Client: The site I'm looking at has a phenylalanine on a short helix, beside a sheet with several hydrophobic side chains. The target is a MoaD/ThiS family protein from the TACK group.

Target sequence: MQVKVRAFGELAKVLGREITLDVPTGSTVGDLLAKLGKGEKLVWEAASGDYQEQRLIILLGGLNIQFLNKEKTKLNDGDTVSLLPPAGGG

Starting minibinder, 75 residues: GEEEEEAEDILKEVRKFLKGSLKMLKKNKDKVTKEELIDEAKKVLKFILKQNPDDEVLKKLAELFYEFVKEVEKQ

Predicted complex (target, then binder):
């Protein structure tokens, strides 16, 4: 199935503003992040919550996954996941 | 430029986020609190302000955030 990833801020410089990924049917947000993090240390640090001592903000169709099943939230074909890095330590 | 395009994309994403958050609050009052939704909205706003948006984007953000807080308080 195909999922769009929109990246903002520093993640956009590493991933591009929008990419489309093929993931297995039944994949979760956590599976998507793991796939992205394998290639990019910045994505992995942001996803793990160590990026500038704050967690990555992850939206699925505009909804914060914090109010869904977090990393276990299931993805559907054509979903858009938005990655907003934390504001930083300032 | 590219910075303006990113700002417009952020505005679209914020609009979706705030509408979705209000929908979540209305349907699932037992699962989410006003405080949690406002706290998450503040994190998104803080990220956007760090991108140094121009005055036009700032005005739109202020309007969106103000209306969001008003609607949350009505619940």
């Amino acid at each position: 199935m195909q999922v769009k990833v929109r990246a903002f801020g520093e993640l956009a410089k590493v991933l591009g503003r929008e990419i489309t990924l093929d993931v297995p049917t039944g994949s979760t947000v956590g599976d998507l992040l793991a796939k992205l993090g394998k290639g990019e240390k910045l994505v992995w640090e942001a996803a793990s919550g160590d990026y500038q001592e704050q967690r990555l903000i992850i939206l699925l169709g505009g909804l914060n996954i914090q109010f869904l099943n977090k990393e276990k939230t299931k993805l559907n074909d054509g979903d858009t996941v938005s990655l907003l890095p934390p504001a930083g330590g300032g | 430029g590219e910075e303006e395009e990113e700002a417009e994309d952020i505005l679209k994403e914020v609009r979706k986020f705030l509408k979705g958050s209000l929908k979540m609050l209305k349907k699932n009052k037992d699962k989410v609190t006003k405080e949690e939704l406002i706290d998450e909205a503040k994190k998104v706003l803080k990220f956007i302000l760090k991108q140094n948006p121009d005055d036009e984007v700032l005005k739109k953000l202020a309007e969106l955030f103000y209306e969001f807080v008003k609607e949350v308080e009505k619940q």

How do they fit together?

Consultant: Every structure and binding outcome here is a computer prediction, based on how a model rates the interface, and none is measured. The binder engages through two helices. From the first, Ile10 and Glu13 rest on target Phe8, and Phe17 on target Leu59. From the second, Glu36, Leu37 and Glu40 gather around the target's helical phenylalanine, Phe67.

Client: What happens with glutamate in place of Lys16 and asparagine in place of Phe17 in the binder?

Consultant: Predicted affinity is about the same, so the starting design remains the reference. Position 16 no longer puts a positive charge near target Arg6, while position 17 trades packing on target Leu59 for a hydrogen bond to the Gly62 backbone. Gains and losses may cancel.

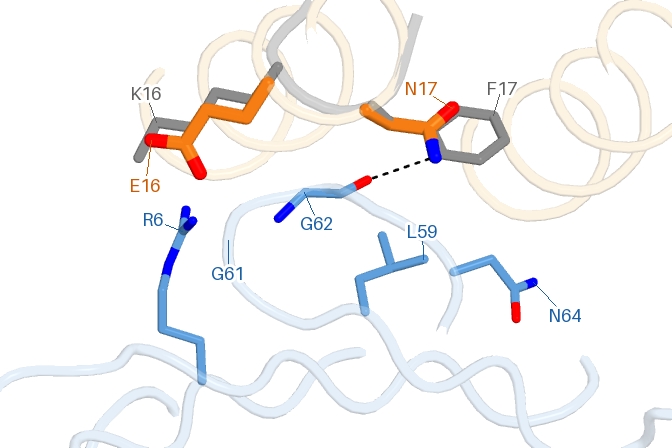
Glutamate in place of Lys16 and asparagine in place of Phe17, with old side chains gray, new ones orange, and target residues including Arg6, Leu59 and Gly62 blue. In every panel, a dashed line is a polar contact in that particular model; a bond that most other predictions lack is treated as absent in the text.

Client: And leucine in place of Glu13?

Consultant: The score hardly moves, and the change is not kept. Leucine gives up a hydrogen bond to target Ser82 but still covers Phe8 and Leu59 and reaches Leu84. Hydrophobic contact plausibly makes up for the lost bond.

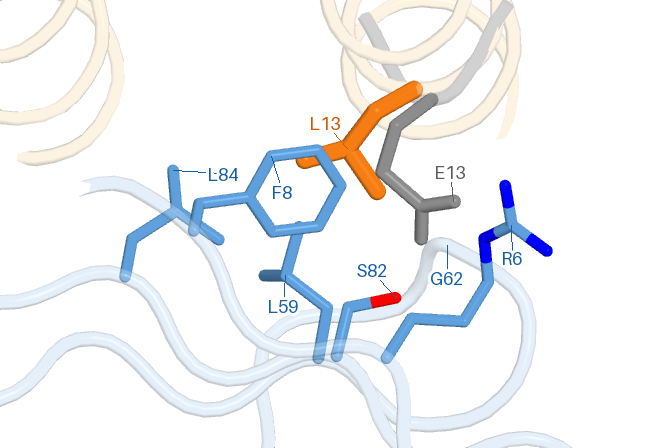
Leucine in place of Glu13, near target Phe8, Leu59, Ser82 and Leu84.

Client: What about asparagine in place of Phe17 with alanine in place of Phe47?

Consultant: That design is more likely to bind, by the model, and becomes the reference. Asn17 again bonds to the target's Gly62 backbone. On the second helix, Phe47 spans target Phe8, Gly9, Leu84 and Pro85, whereas alanine touches only Leu84, now joined there by binder Ile48. A smaller side chain may let the helix settle better, though this round doesn't separate the changes.

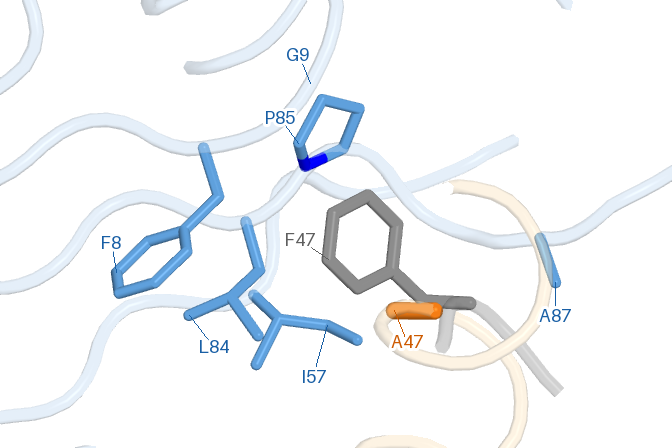
Alanine in place of Phe47, near target Phe8, Gly9, Leu84 and Pro85.

Client: How about tryptophan in place of Ile10 and methionine in place of Asn17?

Consultant: Predicted affinity decreases, so the reference stands. The binder can't be placed reliably, leaving its new contacts unknown. Tryptophan may be too large where isoleucine meets target Phe8, and methionine's side chain cannot donate a hydrogen bond to target Gly62.

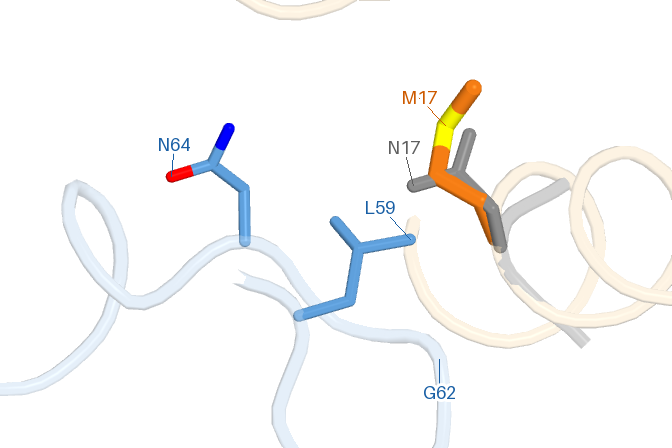
Methionine in place of Asn17, near target Leu59, Gly62 and Asn64.

Client: What does leucine in place of Glu13 do on the current reference?

Consultant: It comes out about level by the score and is left out. Contact with target Phe8 and Leu59 persists without the Ser82 hydrogen bond, and binder Asp9 also comes to lie against target Phe8.

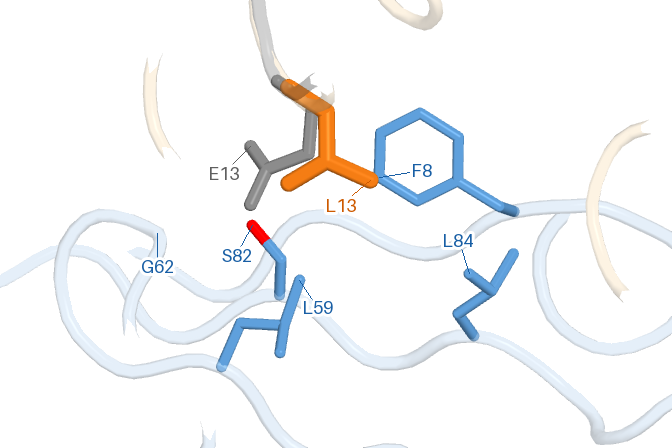
Leucine in place of Glu13, with target Phe8, Leu59 and Ser82.

Client: And glutamine in place of Glu13?

Consultant: That is expected to reduce affinity, and it is dropped. Glutamate lies across target Phe8, Leu59 and Ser82, but glutamine yields no dependable structure to compare. Losing the charge can't be the whole explanation, since neutral leucine is tolerated.

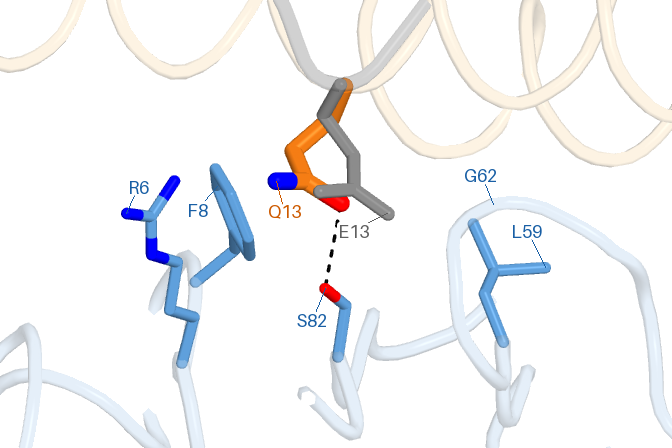
Glutamine in place of Glu13, near target Phe8, Leu59 and Ser82.

Client: Next, glutamine in place of Glu5 and leucine in place of Gln51?

Consultant: The pair is inferior by the score and isn't kept. Position 5 goes from a salt bridge with target Arg17 to simple contact. Gln51 sits against target Gly9, which leucine only grazes, and binder Ile48 leaves target Leu84. Either change could be responsible.

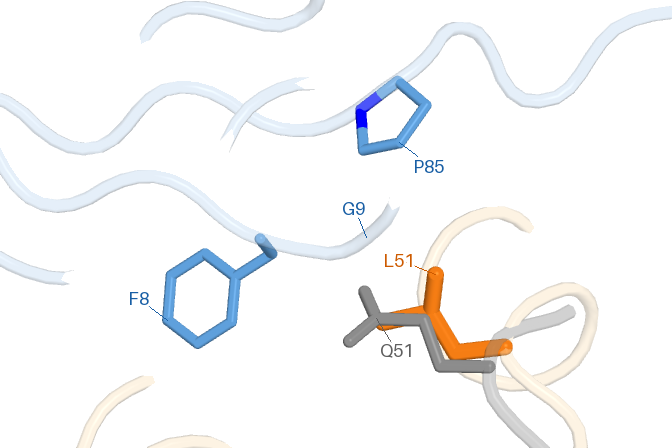
Leucine in place of Gln51, near target Phe8, Gly9 and Pro85.

Client: What about phenylalanine in place of Glu36?

Consultant: It is predicted to destabilize the complex, so glutamate stays. In the reference, Glu36 only brushes target Phe67. Aromatic rings can stack, but no trustworthy arrangement emerges here, and the contacts don't explain the loss.

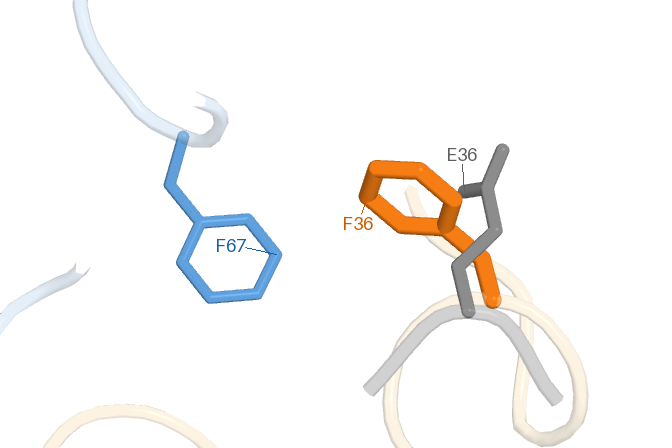
Phenylalanine in place of Glu36, beside target Phe67.

Client: Lysine in place of Glu6, together with glutamate in place of Ala47?

Consultant: Predicted affinity decreases sharply, and both are discarded. The new binding geometry is uncertain. In the reference, Glu6 hardly reaches target Arg17, while Ala47 lies on target Leu84. Lysine might repel the arginine, and burying a carboxylate against leucine would cost it its surrounding water.

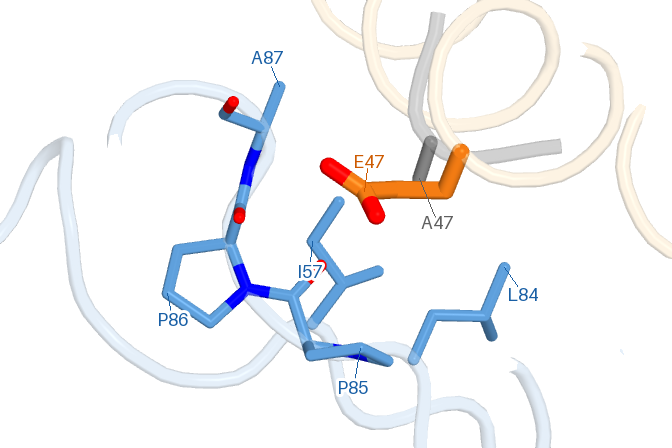
Glutamate in place of Ala47, near target Ile57, Leu84 and Pro85.

Client: How does serine in place of Asn17 fare with tyrosine in place of Lys46?

Consultant: That design is far less likely to bind, by the model, and is set aside. Without a reliable structure I can only infer why. Serine may be too short for asparagine's bond to target Gly62, or tyrosine may fit poorly where lysine skims target Ala87.

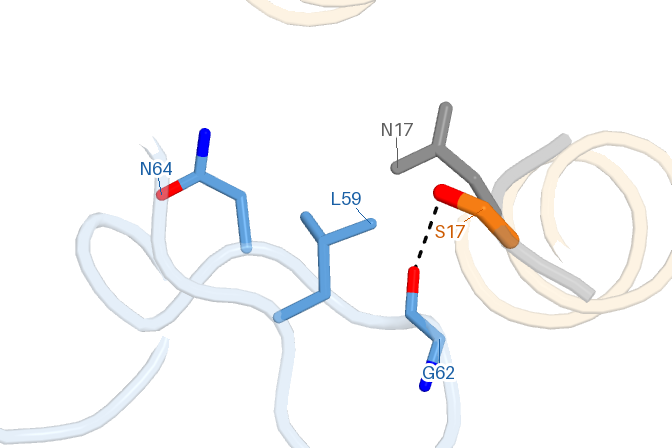
Serine in place of Asn17, near target Leu59, Gly62 and Asn64.

Client: And alanine in place of Glu13 with aspartate in place of Glu40?

Consultant: Predicted affinity is essentially unchanged, and the reference stays. Alanine keeps target Phe8 but lets go of Leu59 and Ser82. Aspartate, like glutamate, hydrogen-bonds to target Asn64 and lies against Phe67.

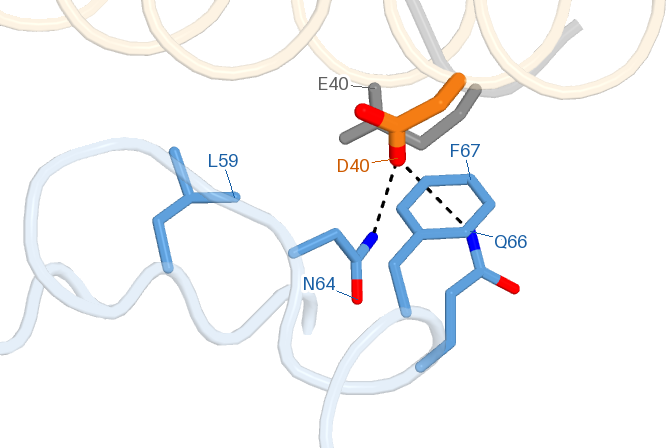
Aspartate in place of Glu40, near target Asn64, Gln66 and Phe67.

Client: What about aspartate in place of Glu40 alone?

Consultant: This is expected to enhance affinity, and it joins the reference. Asp40 retains the contacts with target Asn64 and Phe67 and adds a hydrogen bond to Gln66. The shorter side chain seems to position its carboxylate well for both amides. By comparison, Ala13 probably offsets this benefit in the previous round.

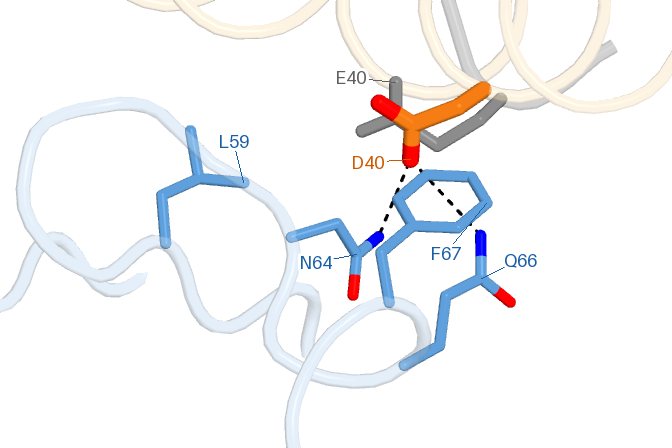
Aspartate in place of Glu40, with target Leu59, Asn64, Gln66 and Phe67.

Client: Now glutamine in place of Glu5 and phenylalanine in place of Leu37?

Consultant: They are predicted to destabilize the complex greatly, so neither stays. Position 5 loses its salt bridge to target Arg17 and finds no lasting partner. Position 37 shifts from target Phe67 to Leu63. The missing charge pair, the bulkier ring or both may be to blame.

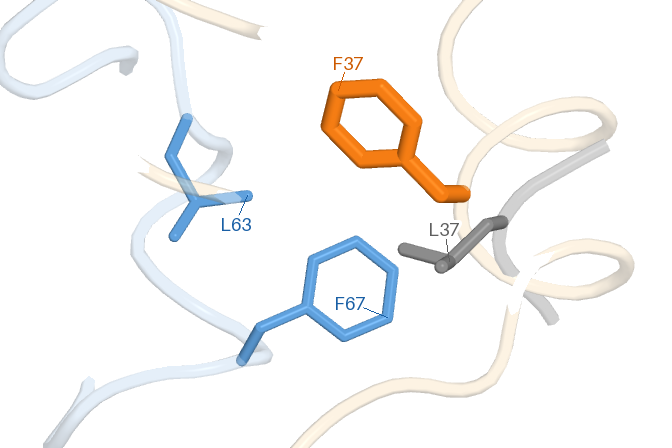
Phenylalanine in place of Leu37, near target Leu63 and Phe67.

Client: What of leucine in place of Glu13 with phenylalanine in place of Met24?

Consultant: Predicted affinity increases, and both are carried forward. Leu13 covers target Phe8 and Leu59 without the Ser82 bond. Phe24, on the first helix, meets target Leu63 and Phe67 as methionine does, perhaps more snugly with its rigid ring. Binder Ala47 also gains target Pro86. Leucine alone is neutral in earlier rounds, which points to Phe24 or the combination.

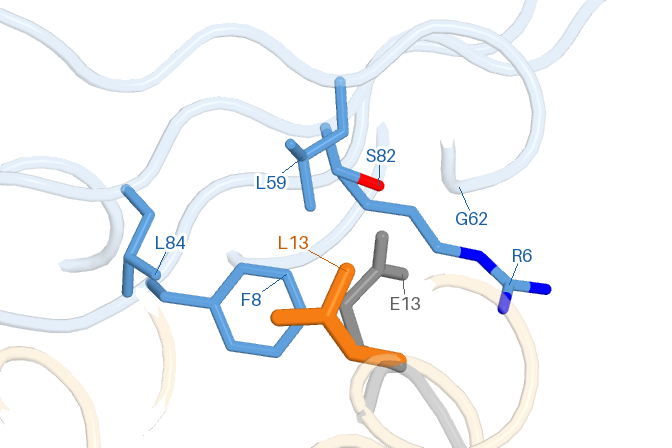
Leucine in place of Glu13, near target Arg6, Phe8, Leu59 and Ser82.

Client: Arginine in place of Lys16 and tyrosine in place of Leu37?

Consultant: The result is far inferior by the score and is dropped. Lys16 only skirts target Gly61 and Gly62, whereas arginine brings its positive charge close to target Arg6. Tyrosine keeps leucine's contact with target Phe67, but binder Gln51 leaves target Gly9. Repulsion and crowding are both plausible causes.

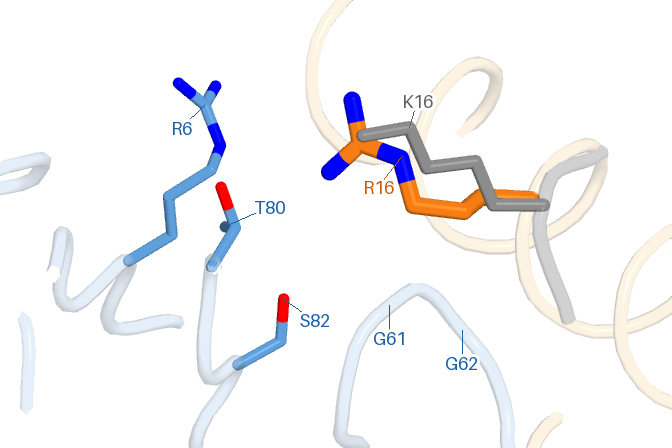
Arginine in place of Lys16, near target Arg6, Gly61 and Gly62.

Client: How about leucine in place of Ile10?

Consultant: The design is about as likely to bind, by the model, so isoleucine remains. Both isomers offer similar hydrophobic bulk to target Phe8. Binder Gln51 loses target Gly9 here too, with no evident net cost.

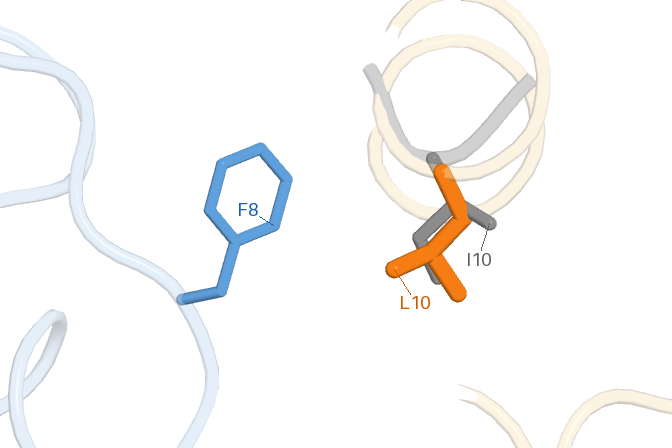
Leucine in place of Ile10, beside target Phe8.

Client: And glutamate in place of Lys16 with valine in place of Leu37?

Consultant: These are predicted to stabilize the complex, giving a new reference. Glu16 forms a salt bridge with target Arg6, which lysine cannot, while valine makes only slight contact with target Phe67 compared with leucine. The salt bridge is an appealing explanation, but the changes come together, and Glu16 doesn't form it in the first round's setting.

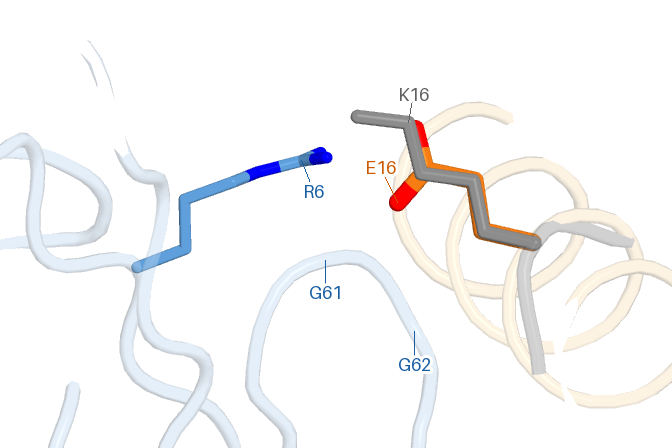
Glutamate in place of Lys16, near target Arg6, Gly61 and Gly62.

Client: What about arginine in place of Glu6 and asparagine in place of Lys50?

Consultant: Predicted affinity holds about steady, and neither is adopted. Binder position 6 goes from marginal contact with target Arg17 to no stable contact, and asparagine rests on target Ala87 as lysine does. Neither position seems to need its original charge.

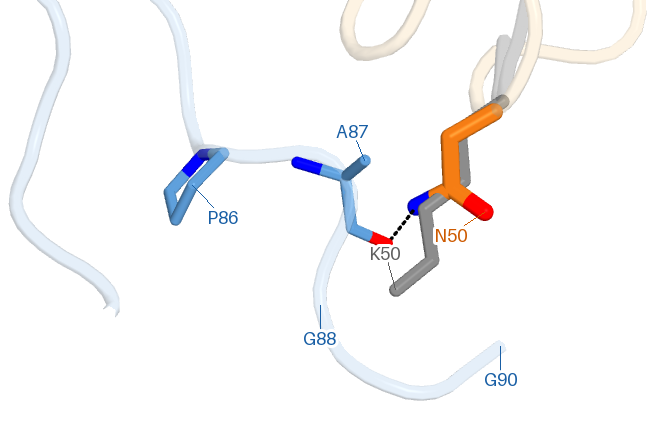
Asparagine in place of Lys50, near target Pro86, Ala87 and Gly88.

Client: Which design comes out best overall?

Consultant: The current reference, which is far superior to the start by the score and has a confidently predicted interface. It carries Leu13, Glu16, Asn17, Phe24, Val37, Asp40 and Ala47.

Its sequence: GEEEEEAEDILKLVRENLKGSLKFLKKNKDKVTKEEVIDDAKKVLKAILKQNPDDEVLKKLAELFYEFVKEVEKQ

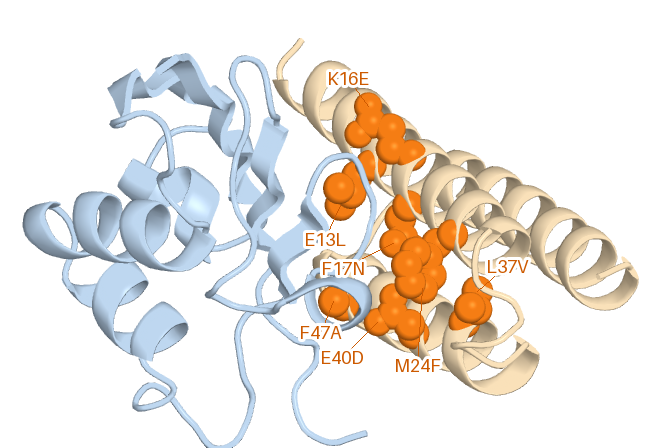
The whole final complex, with the target pale blue, the binder pale orange and side chains that differ from the start as orange spheres.

Client: So what does this target want from a binder?

Consultant: The predictions favor hydrophobic contacts bordered by well-placed polar groups. On the binder's first helix, that means leucine at 13 over target Phe8 and Leu59, an aromatic at 24 against target Leu63 and Phe67, and asparagine at 17 for the target's Gly62 backbone. Acidic side chains at 5 and 9 pair with target Arg17, and one at 16 with target Arg6.

On the second helix, they favor aspartate at 40 for target Asn64 and Gln66, the only gain shown by a change made alone. They also lean toward small nonpolar side chains, at 47 against target Leu84 and Pro86 and at 37 near target Phe67.

They disfavor glutamine at binder position 13 and phenylalanine at 36. With less certainty, because the evidence comes from paired changes, they also argue against aromatics at 37, tryptophan at 10, arginine at 16, glutamate at 47, and giving up Glu5 or Asn17.